Residue by residue through a minibinder for a bacterial DUF1573 protein

The target was a bacterial DUF1573 domain-containing protein.

Target sequence: MKSIMTMFVIASLAFSASAQDAKKTEKGKKQPTEKAAKSQKQTQPITFKTLVIDRPNIAYGADETFTFEFKNTGKTPIIISNVQTSCGCTTADKPSEPVQPGKSSKISVKYDTKRVGDFTKTITVTTNVGDPVVLTIKGKVAPDGGSTAPTAPAH

Starting minibinder: SFYRKIMKKIAEILIEILQMLQKMMQRIRRNGLKNKKDKRIYRILKIIFLILLEILQAIEKALD

This is the structural model for those sequences.
């Protein structure tokens, strides 16, 4: 009968003068509101302009920055709590301050362009306002020797 | 090597699947999750998304 004793949170009820033994306090109104508050936070709070950037012609050693712009389309400030890259060849820079509702910001991603060839790398962005967002950079870095070797003998 | 080529291809496929899942989840959430069916679908997609993301991250670490 421990479950029934919970109903008898007797100390509180007795002191409240059980005079208001109303079914309405049994939470019909309060619980939907509380549940609604948790459920109503379902709109898309962060909107990225694009989730994928593809740059097929990157010069060896170039300073390539992949900029992912986003807007706070929610009603609360966005905090980027973590930005995780898939390898050490990729670094990401996140805004340090909260992004206010209606404002835009960016996540800047740099790739090590001394790594020649095709690449596809992911960036996982963790925020306080929703599920993780996966951004993707892809492209191709041209070989340095290719551009240097053909022109080295030129006079 | 042979294993690295296969793992790289698997990772590329997973990235495509994750991109598709992510777009679907954002589309559903943009509509506001108004009914029980949409909330259930979103929850299922989220579970699938997180599982595939963990698998991708493991593959990417192995390719490192």
């Amino acid at each position: 009968m421990k479950s029934i004793m919970t109903m008898f949170v007797i100390a509180s009820l007795a002191f409240s003068a059980s005079a208001q033994d109303a079914k309405k306090t049994e939470k019909g109104k309060k619980q939907p509101t509380e549940k609604a508050a948790k459920s109503q936070k379902q709109t898309q709070p962060i909107t990225f302009k694009t989730l994928v950037i593809d740059r097929p012609n990157i010069a060896y050693g170039a300073d390539e920055t992949f900029t992912f712009e986003f807007k706070n389309t929610g009603k609360t400030p966005i905090i980027i709590s973590n930005v995780q890259t898939s390898c050490g060849c990729t670094t990401a820079d996140k805004p340090s301050e909260p992004v206010q509702p209606g404002k835009s910001s960016k996540i800047s991603v740099k790739y090590d362009t001394k790594r020649v060839g095709d690449f596809t790398k992911t960036i996982t962005v963790t925020t306080n306002v929703g599920d993780p967002v996966v951004l993707t950079i892809k492209g191709k870095v041209a070989p340095d020797g290719g551009s240097t070797a053909p022109t080295a003998p030129a006079h | 090597s042979f294993y690295r080529k296969i793992m790289k291809k698997i990772a590329e496929i997973l990235i495509e699947i994750l991109q598709m899942l992510q777009k679907m989840m954002q589309r559903i959430r943009r509509n506001g999750l108004k009914n029980k069916k949409d909330k259930r679908i979103y929850r299922i997609l989220k579970i699938i998304f997180l599982i595939l993301l963990e698998i991708l991250q493991a593959i990417e670490k192995a390719l490192d």

All structures and binding effects here are computed estimates, which only experiments could confirm.

Trial 1 made the replacements Q22I and R29A in the binder's first helix. Q22 had touched target L51 and V134 and hydrogen bonded to the V134 backbone, while R29 lay against target T43, Q44 and P45, bonding to the T43 backbone. Predicted binding fell far below that of the template, the best design so far and at this point the starting sequence. The variant could not be placed reliably on the target. Neither new side chain can hydrogen bond, so either loss might have been responsible.

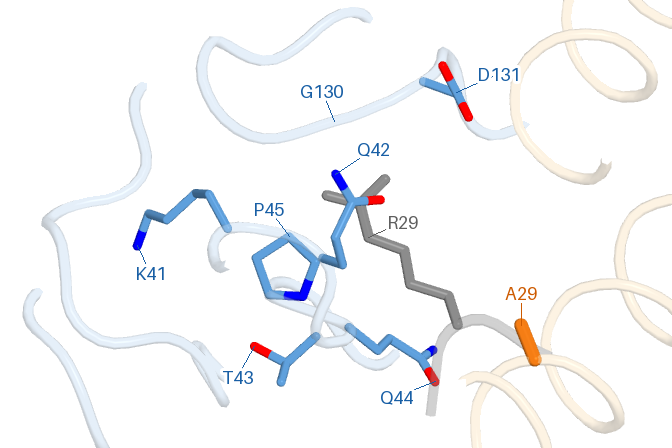
R29A laid onto the earlier pose near target T43, Q44 and P45, with the old side chain gray, the new one orange and target residues blue. Here and below, any dashes link polar atoms that lie close in one sampled model; the text counts only contacts that most of the models share.

Trial 2 combined L50D and L56Q in the second helix, where L50 had rested on target P132 and L56 had grazed target T122. According to the structural model, the pair decreased binding. The binder shifted and Q56 hydrogen bonded to T122, but D50 found no lasting partner. Putting a charge where leucine had covered a proline ring plausibly cost more than the new bond returned.

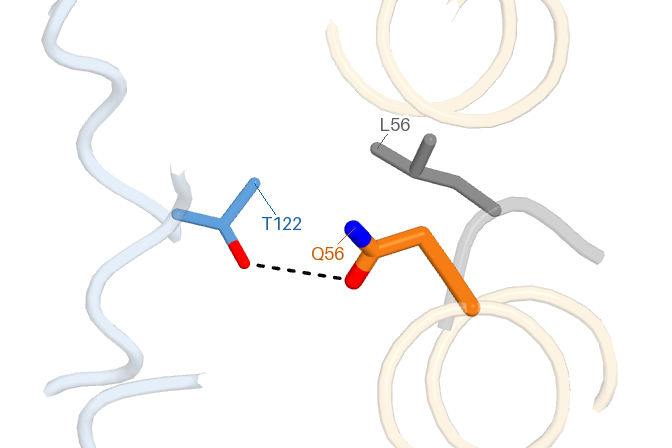
L56Q beside target T122.

Trial 3 introduced E16D and Q19A in the first helix. E16 had no regular target contact, whereas Q19 touched target V52 and hydrogen bonded to target T136. The prediction was looser binding. The pose moved, and neither new residue engaged the target. Alanine is too short to reach T136 and has no polar group to offer, making it the likelier cause.

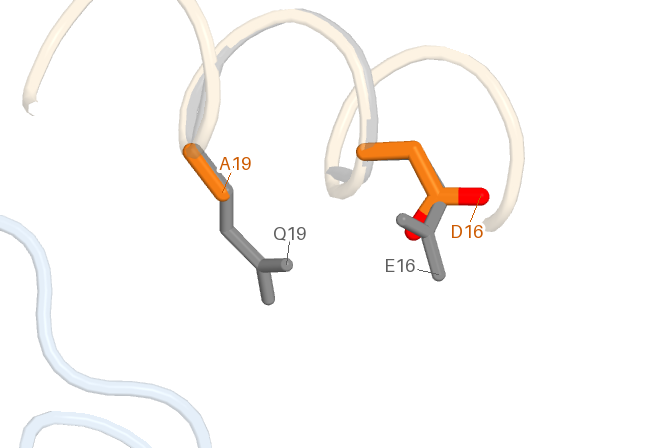
Q19A and E16D, with the old binder laid onto the new pose and no target residue close enough to draw.

Trial 4 tried K5E and L18V, at first-helix positions that had made no consistent contact with the target. Relative to the template, this variant was predicted to bind better. In a shifted pose, V18 packed against target V134, while E5 stayed clear and binder Q19 left target V52. The compact valine may have let the helix settle onto a hydrophobic spot, though the new charge could also have helped. Both replacements entered the template.

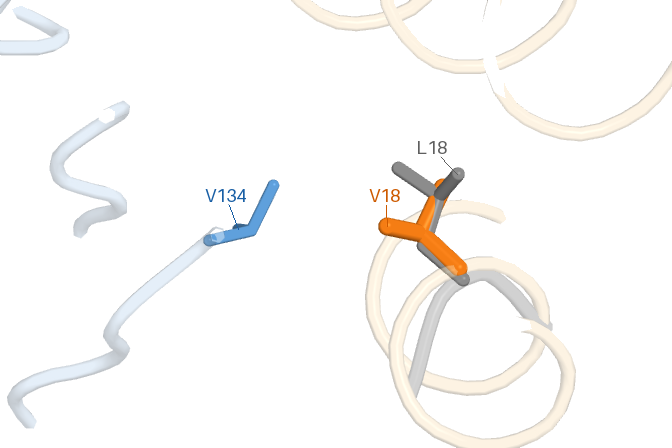
L18V beside target V134, with the old binder laid onto the new pose.

Trial 5 paired I15Y in the first helix with D64L at the binder's C-terminus. I15 had sat on target T120 and T122, and D64 against target C87. The computed result was a large loss of binding. Y15 lay on target T136 instead, and binder Q19 lost its bond to that residue as the pose changed. L64 kept C87 and made a backbone hydrogen bond to target R115. The bulky tyrosine may have displaced Q19, and removing an acid near R115 may have added to the cost.

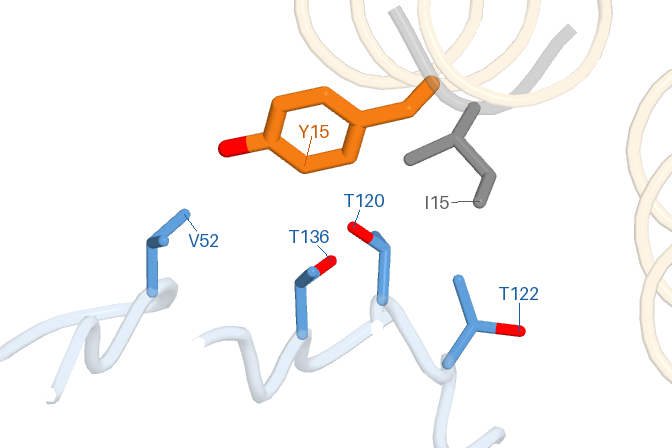
I15Y among target V52, T120, T122 and T136.

Trial 6 made R29K and R40Q. Binder R29 had packed and hydrogen bonded against target T43, while R40, in the second helix, had no settled partner. The model left binding essentially unaffected. K29 still touched T43 in a shifted pose, without the hydrogen bonds, and Q40 remained unengaged. Those bonds therefore seemed dispensable, and the template was kept.

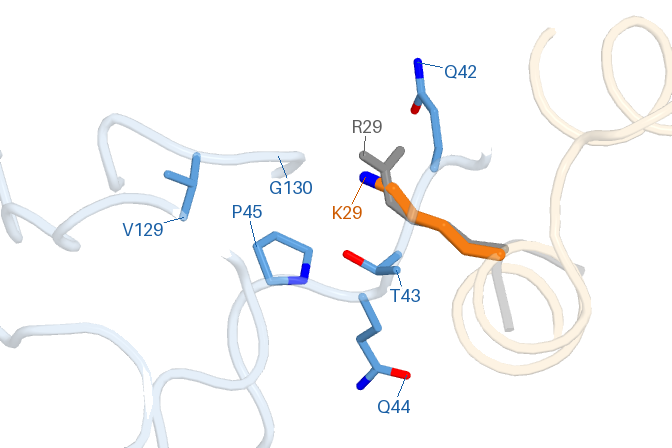
R29K beside the target stretch from Q42 to P45.

Trial 7 introduced L56V alone, at a second-helix position that only brushed target T122. Tighter binding was predicted. V56 hardly touched T122 either, but binder E60 gained a hydrogen bond to target S86 and binder Q19 returned to target V52. Binder R4 also came near target R115, a like charge. The benefit was probably indirect, with the smaller side chain letting other residues seat better. V56 was carried forward.

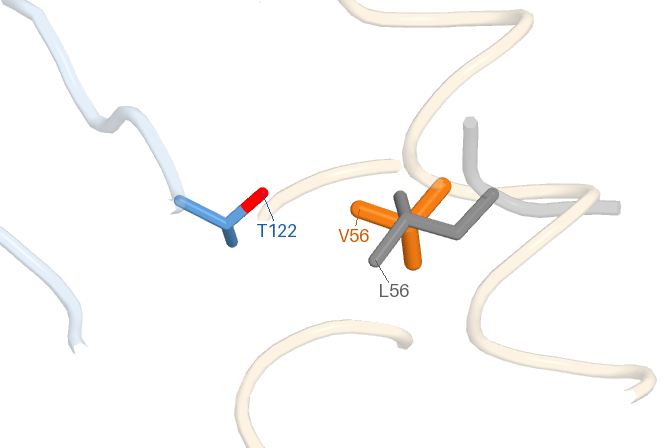
L56V beside target T122.

Trial 8 combined R29A with Y42H in the second helix. R29 had held target T43, and Y42 had hydrogen bonded to target D131. The variant was expected to bind about as well as the template, which stayed in place. H42 preserved the bond, binder M25 gained contact with D131, and A29 merely skimmed the loop around T43. Histidine could apparently stand in for tyrosine as a donor. The tolerance of R29A also pointed to Q22I as the likelier problem in trial 1, although the backgrounds differed.

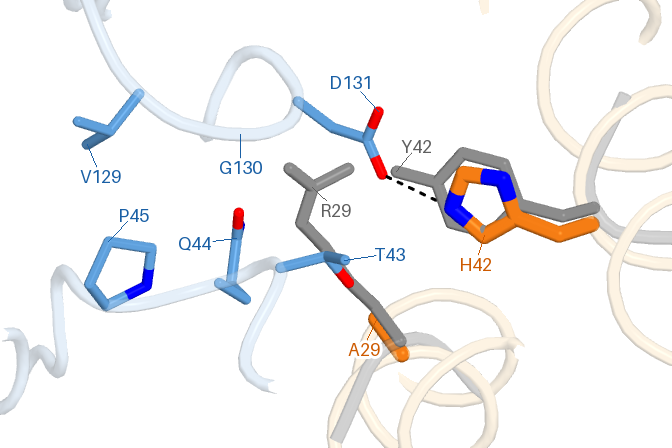
R29A and Y42H near target T43, Q44 and D131.

Trial 9 made M7K and Q19H in the first helix. M7 had been clear of the target, while Q19 touched target V52 and hydrogen bonded to target T136 and the V134 backbone. The computed outcome was a gain in binding. H19 kept the T136 bond and packed against target L51, V52, V134 and T136, though binder I15 left target T120. K7 made no lasting contact. A flat ring that can also hydrogen bond probably suited this mix of hydrophobic and hydroxyl side chains, but histidine was not tested alone. Both replacements joined the template.

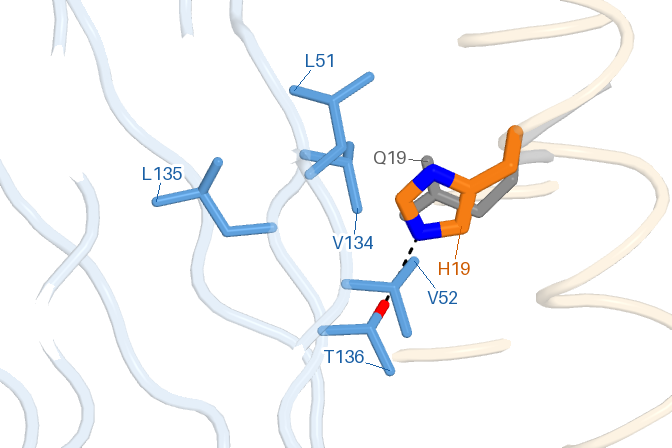
Q19H among target L51, V52, V134 and T136.

Trial 10 tried N35S in the loop between the binder's helices, where the asparagine had no regular target contact. According to the model, binding was about the same. Serine made no lasting contact either, as one might expect for an exchange of small polar residues away from the interface. It was not adopted.

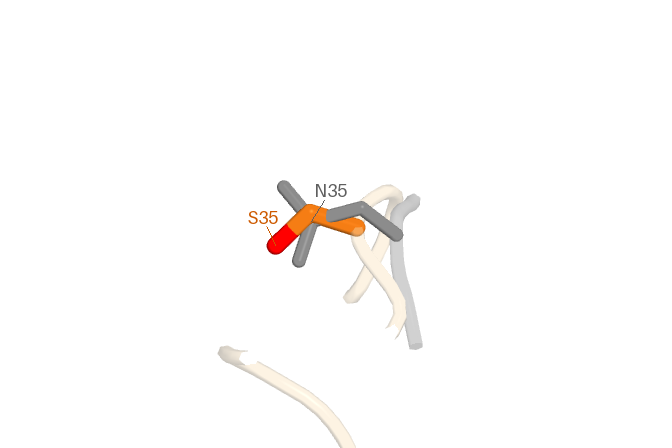
N35S, with no target residue close enough to draw.

Trial 11 repeated N35S, at that uninvolved loop position, and added K46R. In the second helix, K46 had packed against target D131 and formed a salt bridge with it. Predicted binding held steady, and the template was unchanged. R46 made the same contacts, while binder R29 lost its own salt bridge to D131 and a bond to the target T43 backbone. Either positive side chain seemed to serve at position 46.

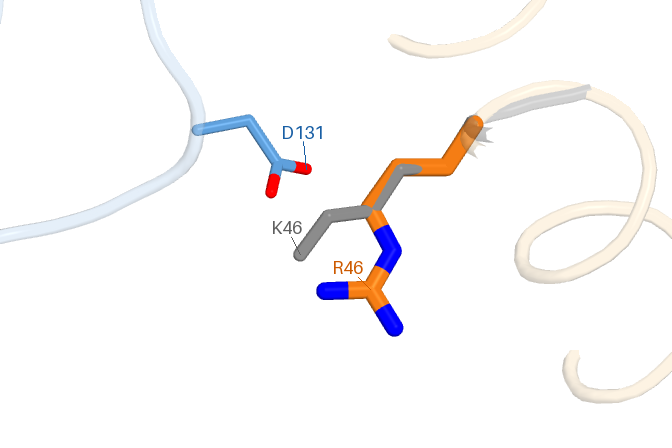
K46R beside target D131, with the old binder laid onto the new pose.

Trial 12 paired G32S with E60L. G32, in the binder's loop, had grazed target T43. E60, late in the second helix, had packed on target K121 and T122 and hydrogen bonded to S86 and to both the side chain and backbone of T122. The variant was predicted to bind far worse. S32 had no partner, L60 touched only S86, and the shifted pose took binder H19 off target L51 and V52. Leucine cannot accept hydrogen bonds, so it probably released an anchor, though losing a flexible glycine may also have mattered.

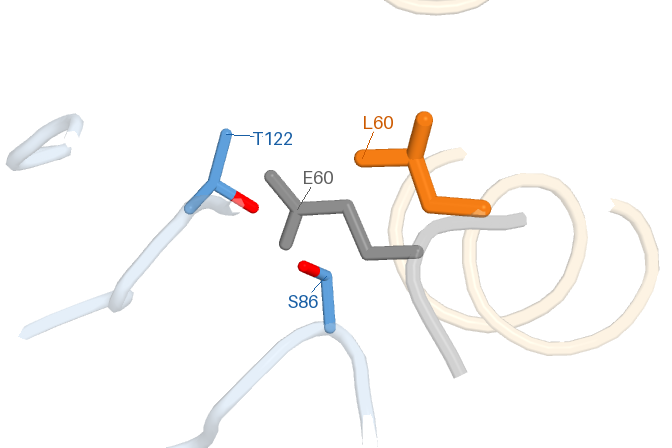
E60L near target S86 and T122, with the old binder laid onto the new pose.

Trial 13 combined Y42H and E60S, replacing the binder's hydrogen bond partners for target D131 and for target S86 and T122, respectively. The computed result was a loss of binding. H42 again kept its bond, but S60 only packed on S86, and binder H19 lost contact with target V134 and with the surface of T136, though not its hydrogen bond. Since Y42H had been tolerated in trial 8, the likelier cause was serine, polar but too short to span the site.

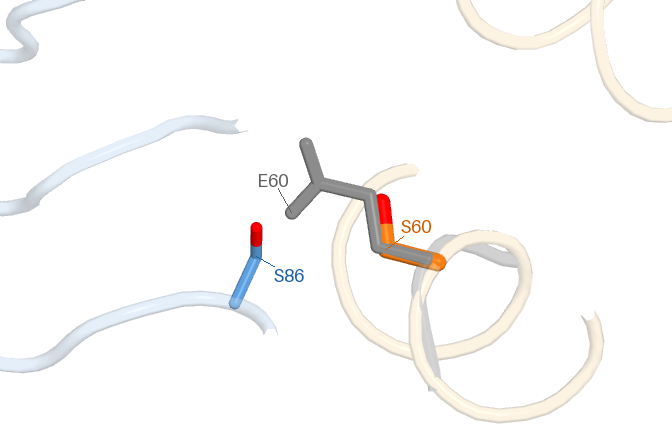
E60S beside target S86, with the old binder laid onto the new pose.

Trial 14 made E60P alone, replacing the glutamate that linked target S86 and T122. According to the structural model, binding decreased sharply. No dependable bound pose emerged. Proline removes the carboxylate and also tends to break a helix, so both effects probably contributed.

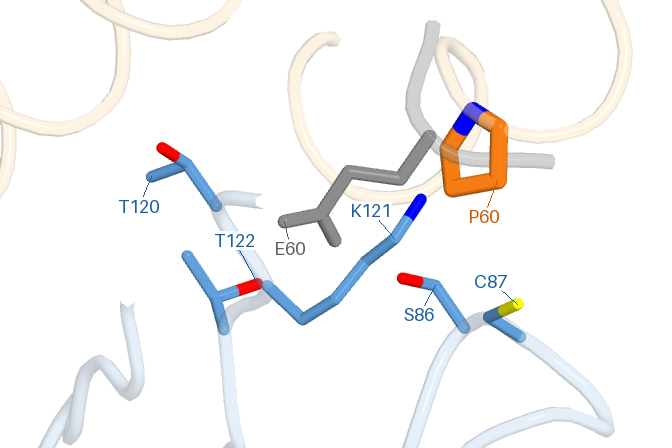
E60P laid onto the earlier pose near target S86, K121 and T122.

Trial 15 introduced R29H and E60F. Binder R29 had bonded to target T43 and formed a salt bridge with D131, while E60 held target S86 and T122. Much looser binding was predicted. Again the binder could not be positioned with confidence. Position 29 had accepted other residues, so suspicion fell mainly on phenylalanine, a large nonpolar ring at a site offering hydroxyl and backbone groups.

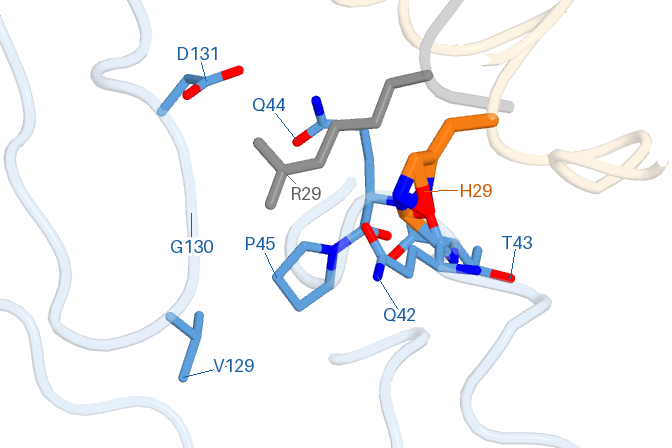
R29H near target T43, Q44 and D131.

Trial 16 made V56L and E60T in the second helix, where V56 had brushed target T122 and E60 had bonded to it and to S86. Relative to the template, predicted binding was far worse. L56 remained at the fringe of T122, T60 scarcely reached target S86 and K121, and binder H19 lost target V134. Both replacements probably hurt, since one undid the gain of trial 7 and the other removed the glutamate's hydrogen bonds.

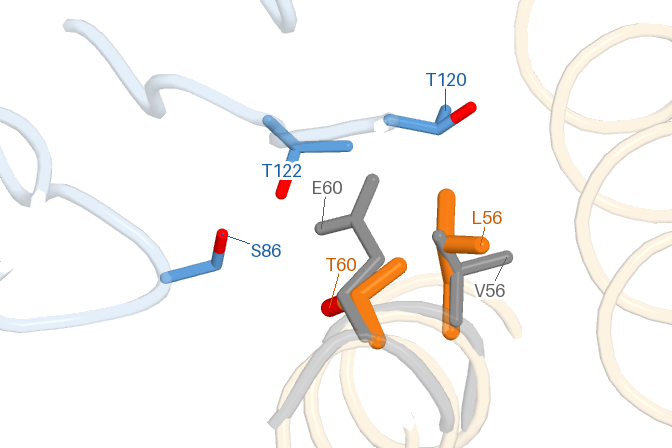
E60T and V56L near target S86, T120 and T122, with the old binder laid onto the new pose.

Trial 17 paired Q26K with E60L. Q26, in the first helix, had lightly touched target Q44, and E60 had bridged target S86 and T122. The computed outcome was a large loss. The pose shifted, K26 found no partner, and L60 packed on S86 and T122 without bonding to either. With leucine faring poorly here and in trial 12, packing alone seemed insufficient at this position.

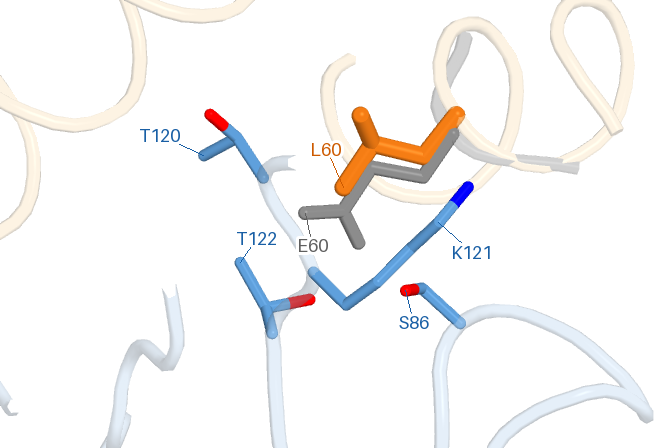
E60L among target S86, T120, K121 and T122, with the old binder laid onto the new pose.

Trial 18 combined R30L and E60D. R30, in the first helix, had skimmed target T43 and Q44, while E60 was bonded to target S86 and T122. The model indicated decreased binding. L30 packed on Q44, and D60 kept the S86 bond and K121 contact but lost T122. Binder D64 also lost its bond to the target G88 backbone. Aspartate has the same charge as glutamate but is a carbon shorter, suggesting that reach mattered too, though R30L may have contributed.

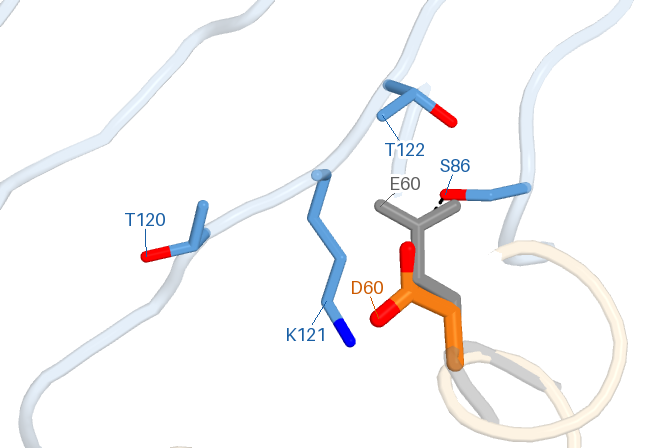
E60D among target S86, T120, K121 and T122, with the old binder laid onto the new pose.

The best design overall came from trial 9 and carried K5E, M7K, L18V, Q19H and L56V. It was predicted to bind far better than the starting sequence, with a confidently modelled interface.

Final minibinder: SFYREIKKKIAEILIEIVHMLQKMMQRIRRNGLKNKKDKRIYRILKIIFLILLEIVQAIEKALD

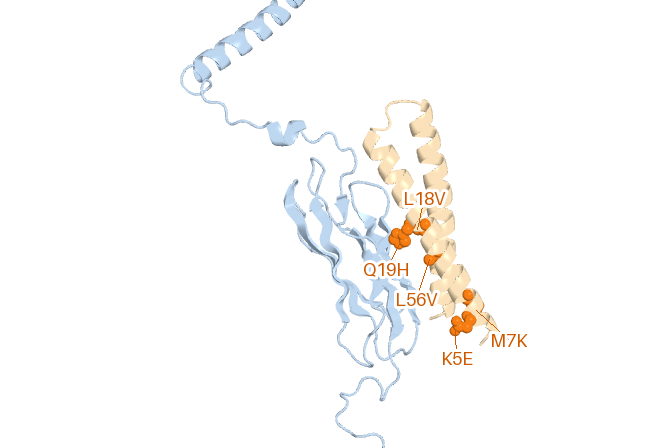
The whole final complex, with the target pale blue, the binder pale orange and the side chains that differ from the start as orange spheres.

For this target, the predictions favor hydrophobic packing surrounded by well-placed polar groups. Binder V18, F49 and L53 covered target V134, with Q22 bonding to its backbone and Q57 to target T124. Binder position 19 did best with histidine, which combined broad packing with a bond to target T136. Position 60 preferred glutamate, long enough to hydrogen bond to both target S86 and T122, and position 56 did better with valine than leucine. Target D131 was well served by tyrosine or histidine at binder position 42 and lysine or arginine at 46, while binder D64 paired with target R115. Binder positions 29, 35 and 40 appeared forgiving.

The predictions argue most clearly against shorter, nonpolar or helix-breaking residues at binder position 60. With less certainty, since each came with a second replacement, they also disfavor a bulky ring at 15, alanine at 19, isoleucine at 22, an acid at 50 and leucine at 64.